Nanobody variants against ribosomal protein bL25

The target is a large ribosomal subunit protein bL25 beta domain-containing protein from Chloroflexota.

Target sequence: MSMRERLNVKVPLRFVGEAPGVKVEGGVLLHLLDALEIECEAGDIPEYIEVDVSPLTEIDALLHAEDVPLPEKFTLITDPKEGVAKVAATRAEIAEEAEEAAAAAPEEQATQGTQETAGE

Starting nanobody, numbered sequentially along the chain: QVQLVETGGGLVQPGGSLKLSCAASGSIISNYDMGWYRQAPGKQRELVATMNTVGITRSEDSVKGRFTISRDNAKNTVYLQMNSLKPEDTAVYYCNALSTWRPFKEYWGQGTQVTVSS

All structures and binding outcomes here are computed predictions, with no measurement behind them.

Variant 1. N52Y changes a CDR2 asparagine that hydrogen-bonds to the backbone of target G26 and G27. Introduced into the binder, the swap gives a predicted affinity that is severely compromised relative to the starting design, which serves as the reference. No reliable pose emerges, so Y52 has no contacts to read. A glycine loop offers mainly backbone to a partner, and a small amide suits it well. Tyrosine probably cannot reproduce those bonds and may crowd the loop. The reference keeps N52.

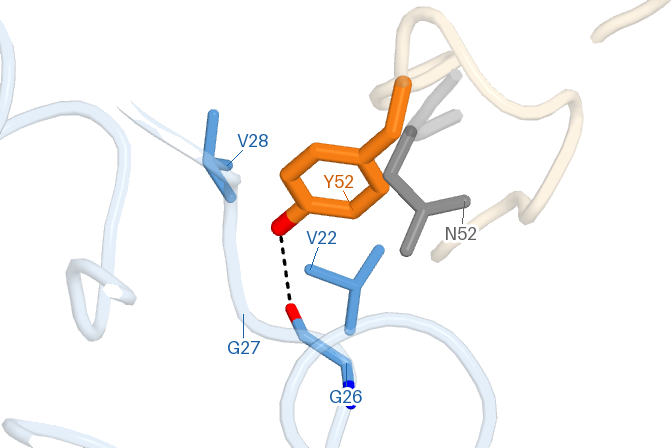
Close-up of N52Y with target V22, G26, G27 and V28, showing the old side chain in gray, the new one in orange and target residues in blue. Dashes in these pictures mark polar contacts in a single prediction; the description keeps to bonds found in a majority of the models.

Variant 2. G35S/T50I changes a CDR1 glycine and a CDR2 threonine, both of which just graze target R91. By the model's reckoning, this variant is a far weaker binder than the reference. The complex cannot be placed with confidence. Both swaps add bulk near R91, which binder D33, Y37, N96, L98 and E106 already surround, so they may take up room the arginine needs. Their separate effects are unknown, and both are dropped.

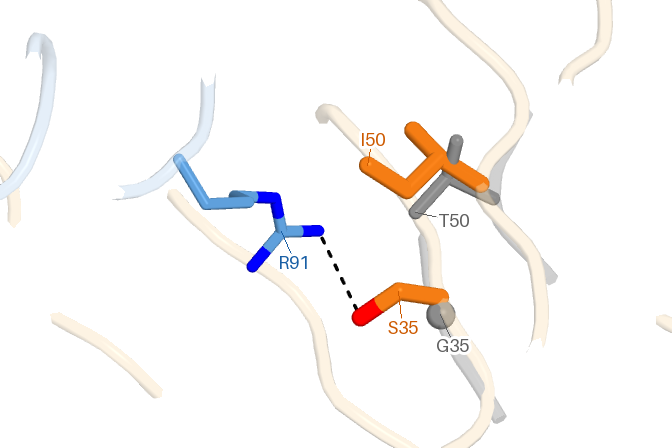
Close-up of G35S/T50I with target R91.

Variant 3. T100Y replaces a CDR3 threonine that rests against target V28 and makes a main-chain hydrogen bond with target H31. After this swap, the binder is predicted to show a large loss in affinity relative to the reference. The model settles on no trustworthy arrangement. Backbone pairing holds CDR3 close to this target strand, which likely leaves space for a compact side chain but little for an aromatic ring. T100 stays.

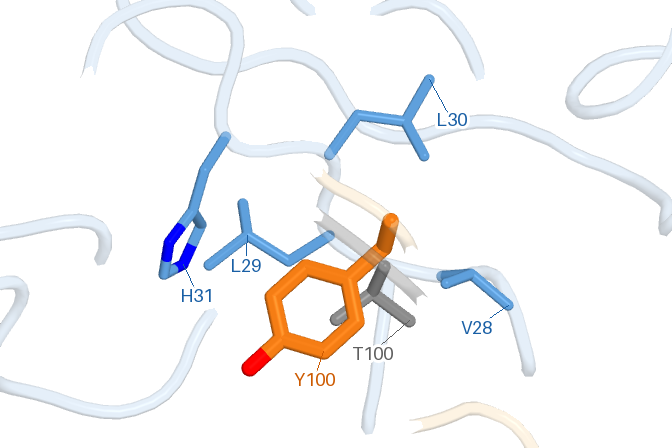
Close-up of T100Y with target V28, L29, L30 and H31.

Variant 4. N52T puts a small polar residue in place of the CDR2 asparagine that bonds to the backbone of target G26 and G27. Per the calculation, the swap appears to compromise binding badly. Again there is no dependable pose. Since both threonine and tyrosine fare poorly, excess bulk alone is an unlikely explanation. The position seems to need the reach and hydrogen-bonding geometry of the asparagine amide, which the shorter, branched threonine lacks. The swap is discarded.

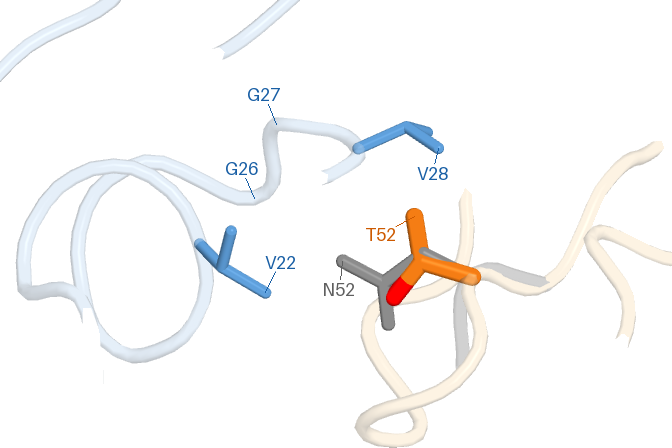
Close-up of N52T, with the variant laid onto the earlier design's pose, beside target V22, G26, G27 and V28.

Variant 5. S30D/N52T combines a swap at a CDR1 serine that has no stable target contact with the same replacement of N52, the partner of target G26 and G27. Carrying both, the binder is expected to attach less firmly than the reference. This time a pose is available: T52 only brushes target G27 and V28, D30 makes no lasting contact, and binder I56 picks up target V22. The missing backbone bonds fit the idea that asparagine is needed at 52. The loss is milder than with N52T alone, though the contacts do not show how D30 would soften it. Neither swap is kept.

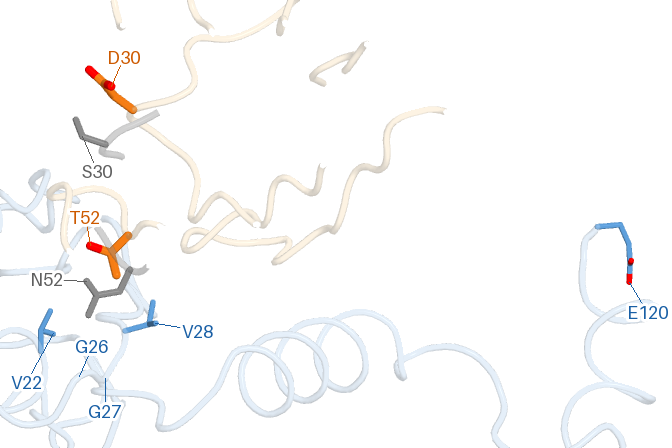
Close-up of S30D/N52T with target V22, G26, G27, V28 and E120.

Variant 6. R58W replaces a CDR2 arginine that hydrogen-bonds to the backbone of target A89. For this variant, we'd expect binding to be weaker than the reference's. W58 finds no consistent partner, and the pose shifts. A long, flexible, positively charged side chain can reach a backbone carbonyl, whereas the rigid indole probably cannot, and it gains no packing in return. The reference retains R58.

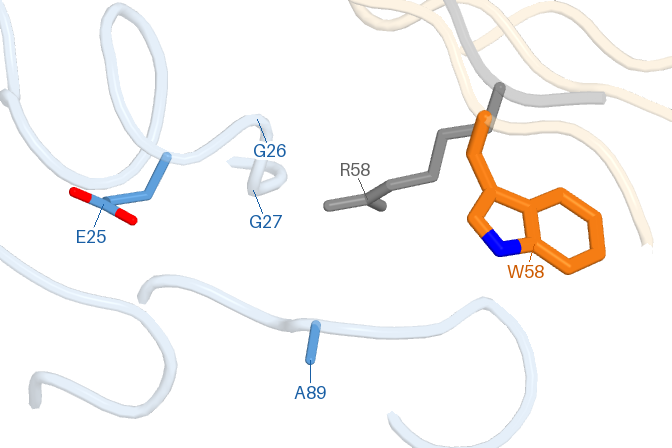
Close-up of R58W with target E25, G26, G27 and A89.

Variant 7. I56G removes a CDR2 side chain that lies against target K23 and G26. In the binder, this swap gives a computed affinity that is reduced. G56 has no stable contact, and the binder sits differently on the target. Isoleucine presumably supplies a nonpolar surface for the aliphatic part of K23 and the adjoining loop. Glycine gives that up and may also loosen CDR2. I56 is retained.

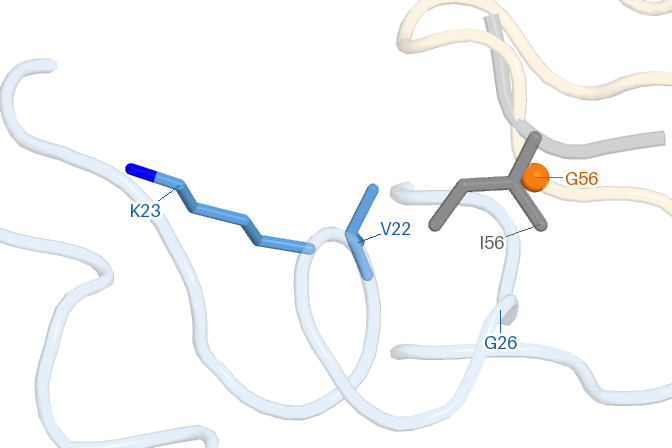
Close-up of I56G with target V22, K23 and G26.

Variant 8. D33E lengthens a CDR1 acid that holds target R91 through a salt bridge and a backbone hydrogen bond. By the model's reckoning, the variant is about as good a binder as the reference. E33 preserves both interactions and adds packing against target V28 and R91, with some movement of the pose. The negative charge seems to matter more than the length of the chain bearing it, and the extra packing brings no clear benefit. The reference keeps D33.

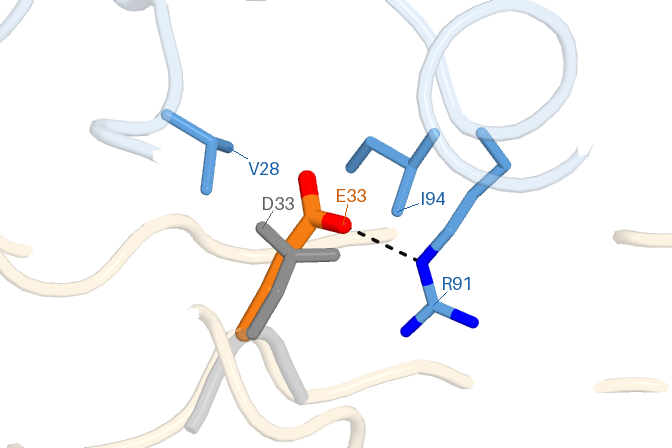
Close-up of D33E with target V28, R91 and I94.

Variant 9. Y32F removes the hydroxyl from a CDR1 tyrosine that makes no persistent contact with the target. After the swap, the binder is predicted to show parity in affinity with the reference. F32 is equally uninvolved, so the hydroxyl apparently contributes little to the interface. The starting design remains the reference.

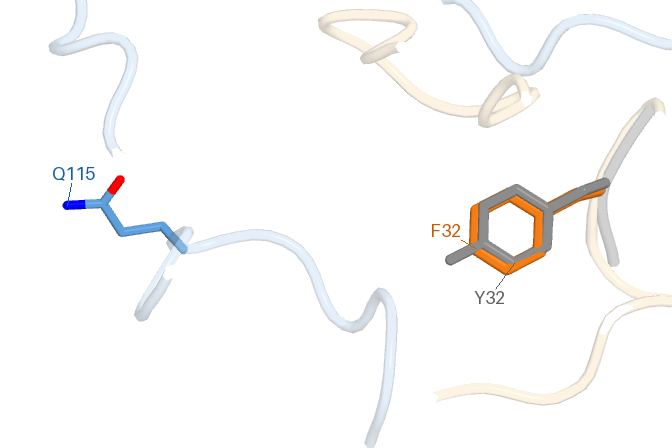
Close-up of Y32F with target Q115.

Variant 10. W101T shrinks a CDR3 tryptophan that leans on Q115 and E116, near the target's C-terminus. Per the calculation, the swap appears to boost binding. T101 packs against target H31 instead, and binder F104 gains contact with target L32. The target's polar tail is probably mobile and a poor anchor, so trading it for the strand around H31 may seat CDR3 better. W101T is carried forward as the new reference.

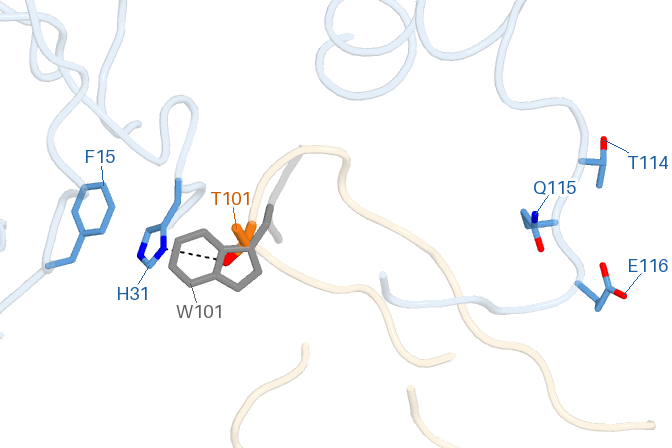
Close-up of W101T with target F15, H31, T114, Q115 and E116.

Variant 11. L98F enlarges a CDR3 leucine that nestles against R91 and I94 on a target helix. Carrying this swap, the binder is predicted to attach much less firmly than the reference. No credible pose is found. Both residues are hydrophobic, so shape is the likely problem: a flat, rigid ring may not fit where leucine does, and could disturb the polar network around R91. L98 stays.

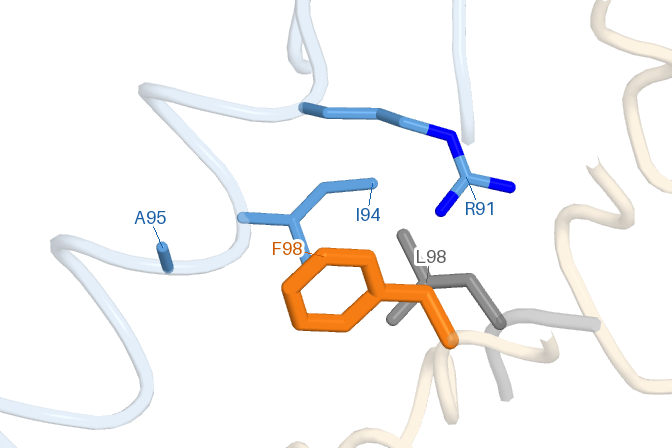
Close-up of L98F with target R91, I94 and A95.

Variant 12. R102P replaces a CDR3 arginine that pairs main chain to main chain with target H31, hydrogen-bonds to the backbone of target L32, and packs against target L32 and A101. For this variant, we'd expect binding to be far weaker than the reference's. The model cannot position the binder with confidence. Proline has no backbone NH to donate, restricts the chain's geometry and lacks arginine's reach, so it plausibly undoes several of these interactions at once. The reference keeps R102.

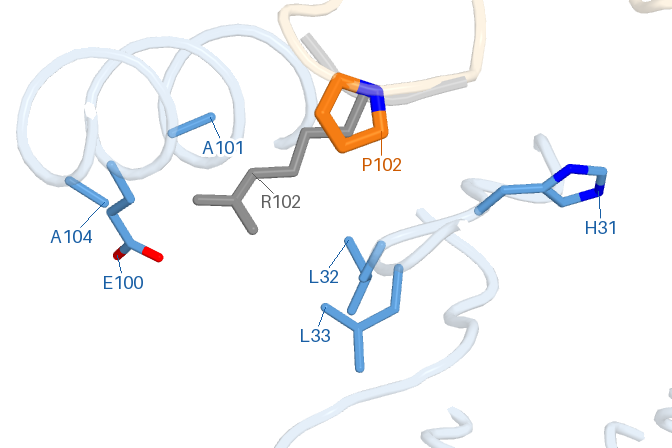
Close-up of R102P with target H31, L32, L33, E100, A101 and A104.

Variant 13. R58K/T101I changes the CDR2 arginine bonded to the backbone of target A89 and the CDR3 threonine resting on target H31. Introduced together, the swaps give a modelled affinity that is improved. K58 keeps the bond to A89, and I101 still packs on H31. Lysine preserves the flexible, positively charged donor that R58W removed, while isoleucine may offer the histidine ring a fuller nonpolar surface. With the partners unchanged and neither swap tested alone, the gain cannot be assigned to either. Both enter the reference.

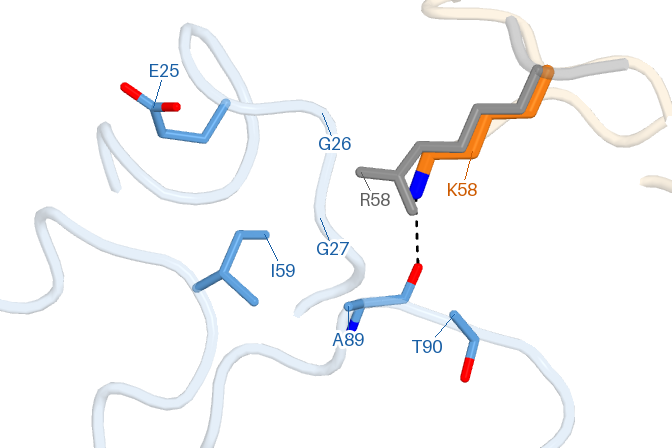
Close-up of R58K with target E25, G26, G27, I59, A89 and T90.

Variant 14. K105P replaces a CDR3 lysine that has no sustained contact with the target. By the model's reckoning, this variant is a stronger binder than the reference. P105 makes no such contact either, and neighboring binder F104 loses a contact with target H31, so the contacts do not explain the gain. One possibility is that proline stiffens CDR3 in a useful conformation. Unlike position 102, this one has no backbone bond to the target to lose. K105P joins the reference.

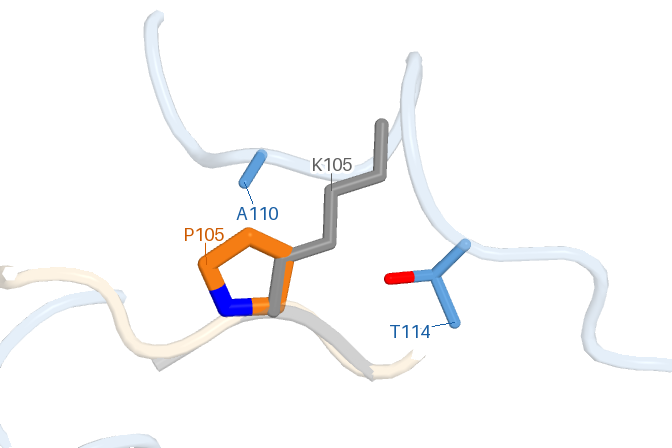
Close-up of K105P, with the old binder laid onto the new pose, beside target A110 and T114.

Variant 15. F104W enlarges a CDR3 phenylalanine seated between target L30 and L32 on one side and the helical target residues I94, E97 and A98 on the other. After the swap, the binder is predicted to show a steep loss in affinity relative to the reference. W104 touches the same residues, but binder T100 loses its packing on target V28, and binder R102 its packing on target L32. Phenylalanine probably fills this largely hydrophobic pocket already, so the larger ring may push the rest of the loop away. F104 is retained.

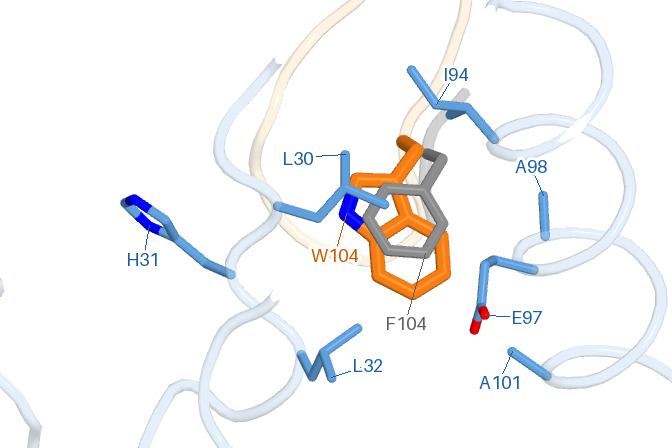
Close-up of F104W with target L30, H31, L32, I94, E97, A98 and A101.

Variant 16. I101W restores the original tryptophan in place of the CDR3 isoleucine that packs on target H31. Per the calculation, the swap appears to strengthen binding. W101 now lies against target F15, H31 and D34 rather than the tail. Binder T100 gains hydrogen bonds to H31 while losing its packing on V28, and binder framework L47 comes into contact with target R91. Since removing tryptophan helped in variant 10, its value seems to depend on where it lands. With K58 and P105 present, the indole reaches a broader patch on the target's folded body, though neither swap is shown to cause this. I101W is carried forward.

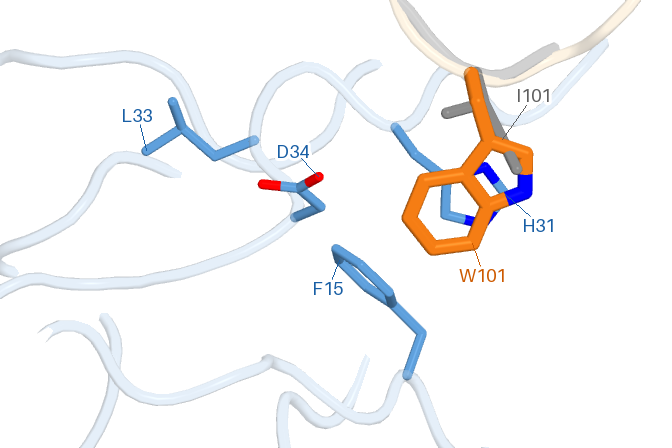
Close-up of I101W with target F15, H31, L33 and D34.

Variant 17. D33E is tried on the updated reference, where CDR1 D33 packs against target V28 as well as making its salt bridge and backbone hydrogen bond with target R91. Carrying the swap, the binder is expected to attach with about equal firmness. E33 keeps all of these and adds packing on R91. As in variant 8, either acid seems able to serve the arginine. The reference is unchanged.

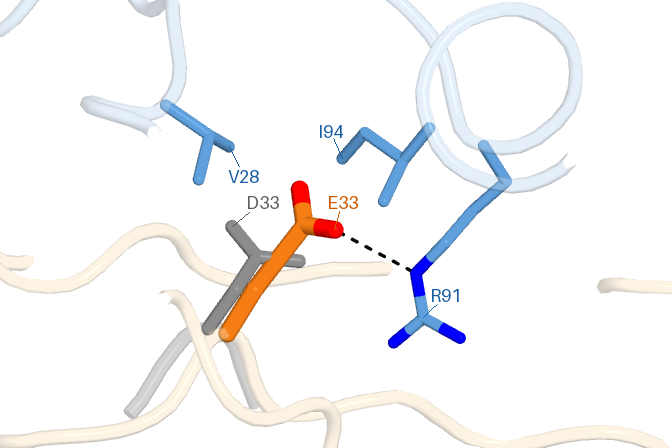
Close-up of D33E with target V28, R91 and I94.

Variant 18. N31D places a negative charge at a CDR1 position that has no regular contact with the target. For this variant, we'd expect binding to be on par with the reference's. D31 also stays clear of the target, probably too far from any partner for its charge to matter. The swap is not adopted.

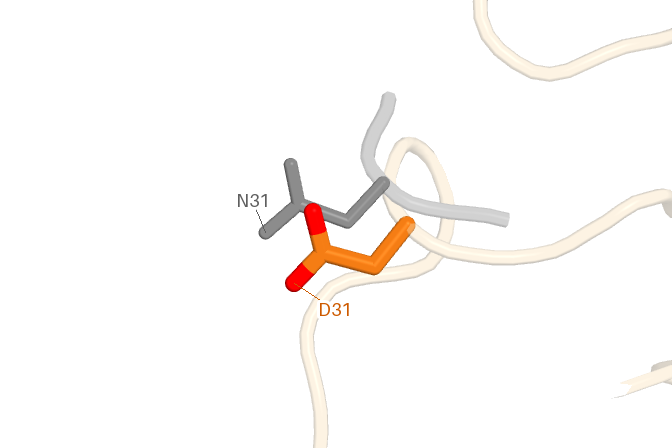
Close-up of N31D, with no target residue close enough to be drawn.

The best design overall is variant 16, which has a confidently modelled interface and is predicted to bind far better than the starting nanobody. It differs from the start only by R58K/K105P, since position 101 has returned to tryptophan, now with different partners.

Final sequence: QVQLVETGGGLVQPGGSLKLSCAASGSIISNYDMGWYRQAPGKQRELVATMNTVGITKSEDSVKGRFTISRDNAKNTVYLQMNSLKPEDTAVYYCNALSTWRPFPEYWGQGTQVTVSS

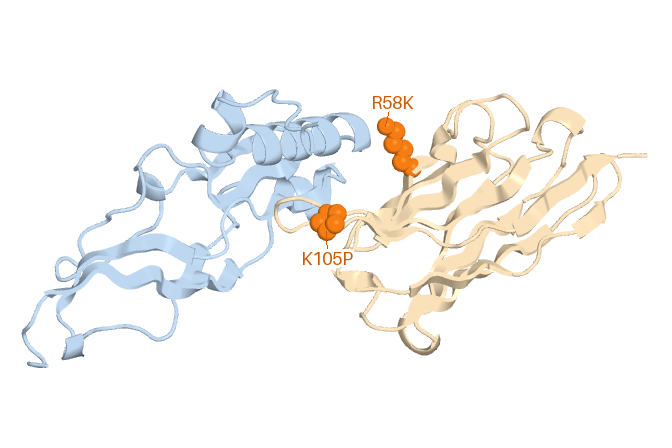
The whole final complex, with the target in pale blue, the binder in pale orange and the side chains that differ from the start as orange spheres.

The predictions favor a binder that encloses target R91. Binder D33 and E106 supply salt bridges, Y37 and N96 supply hydrogen bonds, and L47, T50 and L98 pack against it. Either acid serves at 33, while the roles of Y37, L47, N96 and E106 rest on modelled contacts alone. Added bulk nearby, as in L98F or G35S/T50I, is strongly disfavored.

Along the target strand at H31, the predictions favor a compact threonine at binder position 100, an arginine with its backbone free to pair at 102, and phenylalanine at 104 in the pocket between strand and helix. Tyrosine at 100, proline at 102 and tryptophan at 104 are best avoided. Tryptophan is favored at 101 when it can lie on target F15, H31 and D34, and proline is favored at 105 despite making no stable contact.

In CDR2, the predictions favor asparagine at 52 for the backbone of target G26 and G27, with nonpolar V54 and I56 covering target V22 and K23. Position 58 does better with arginine or lysine than with tryptophan, although the bond to target A89 is not a steady feature of the final model. Conservative swaps at binder positions 31 and 32, which make no lasting contact, leave predicted binding about where it is.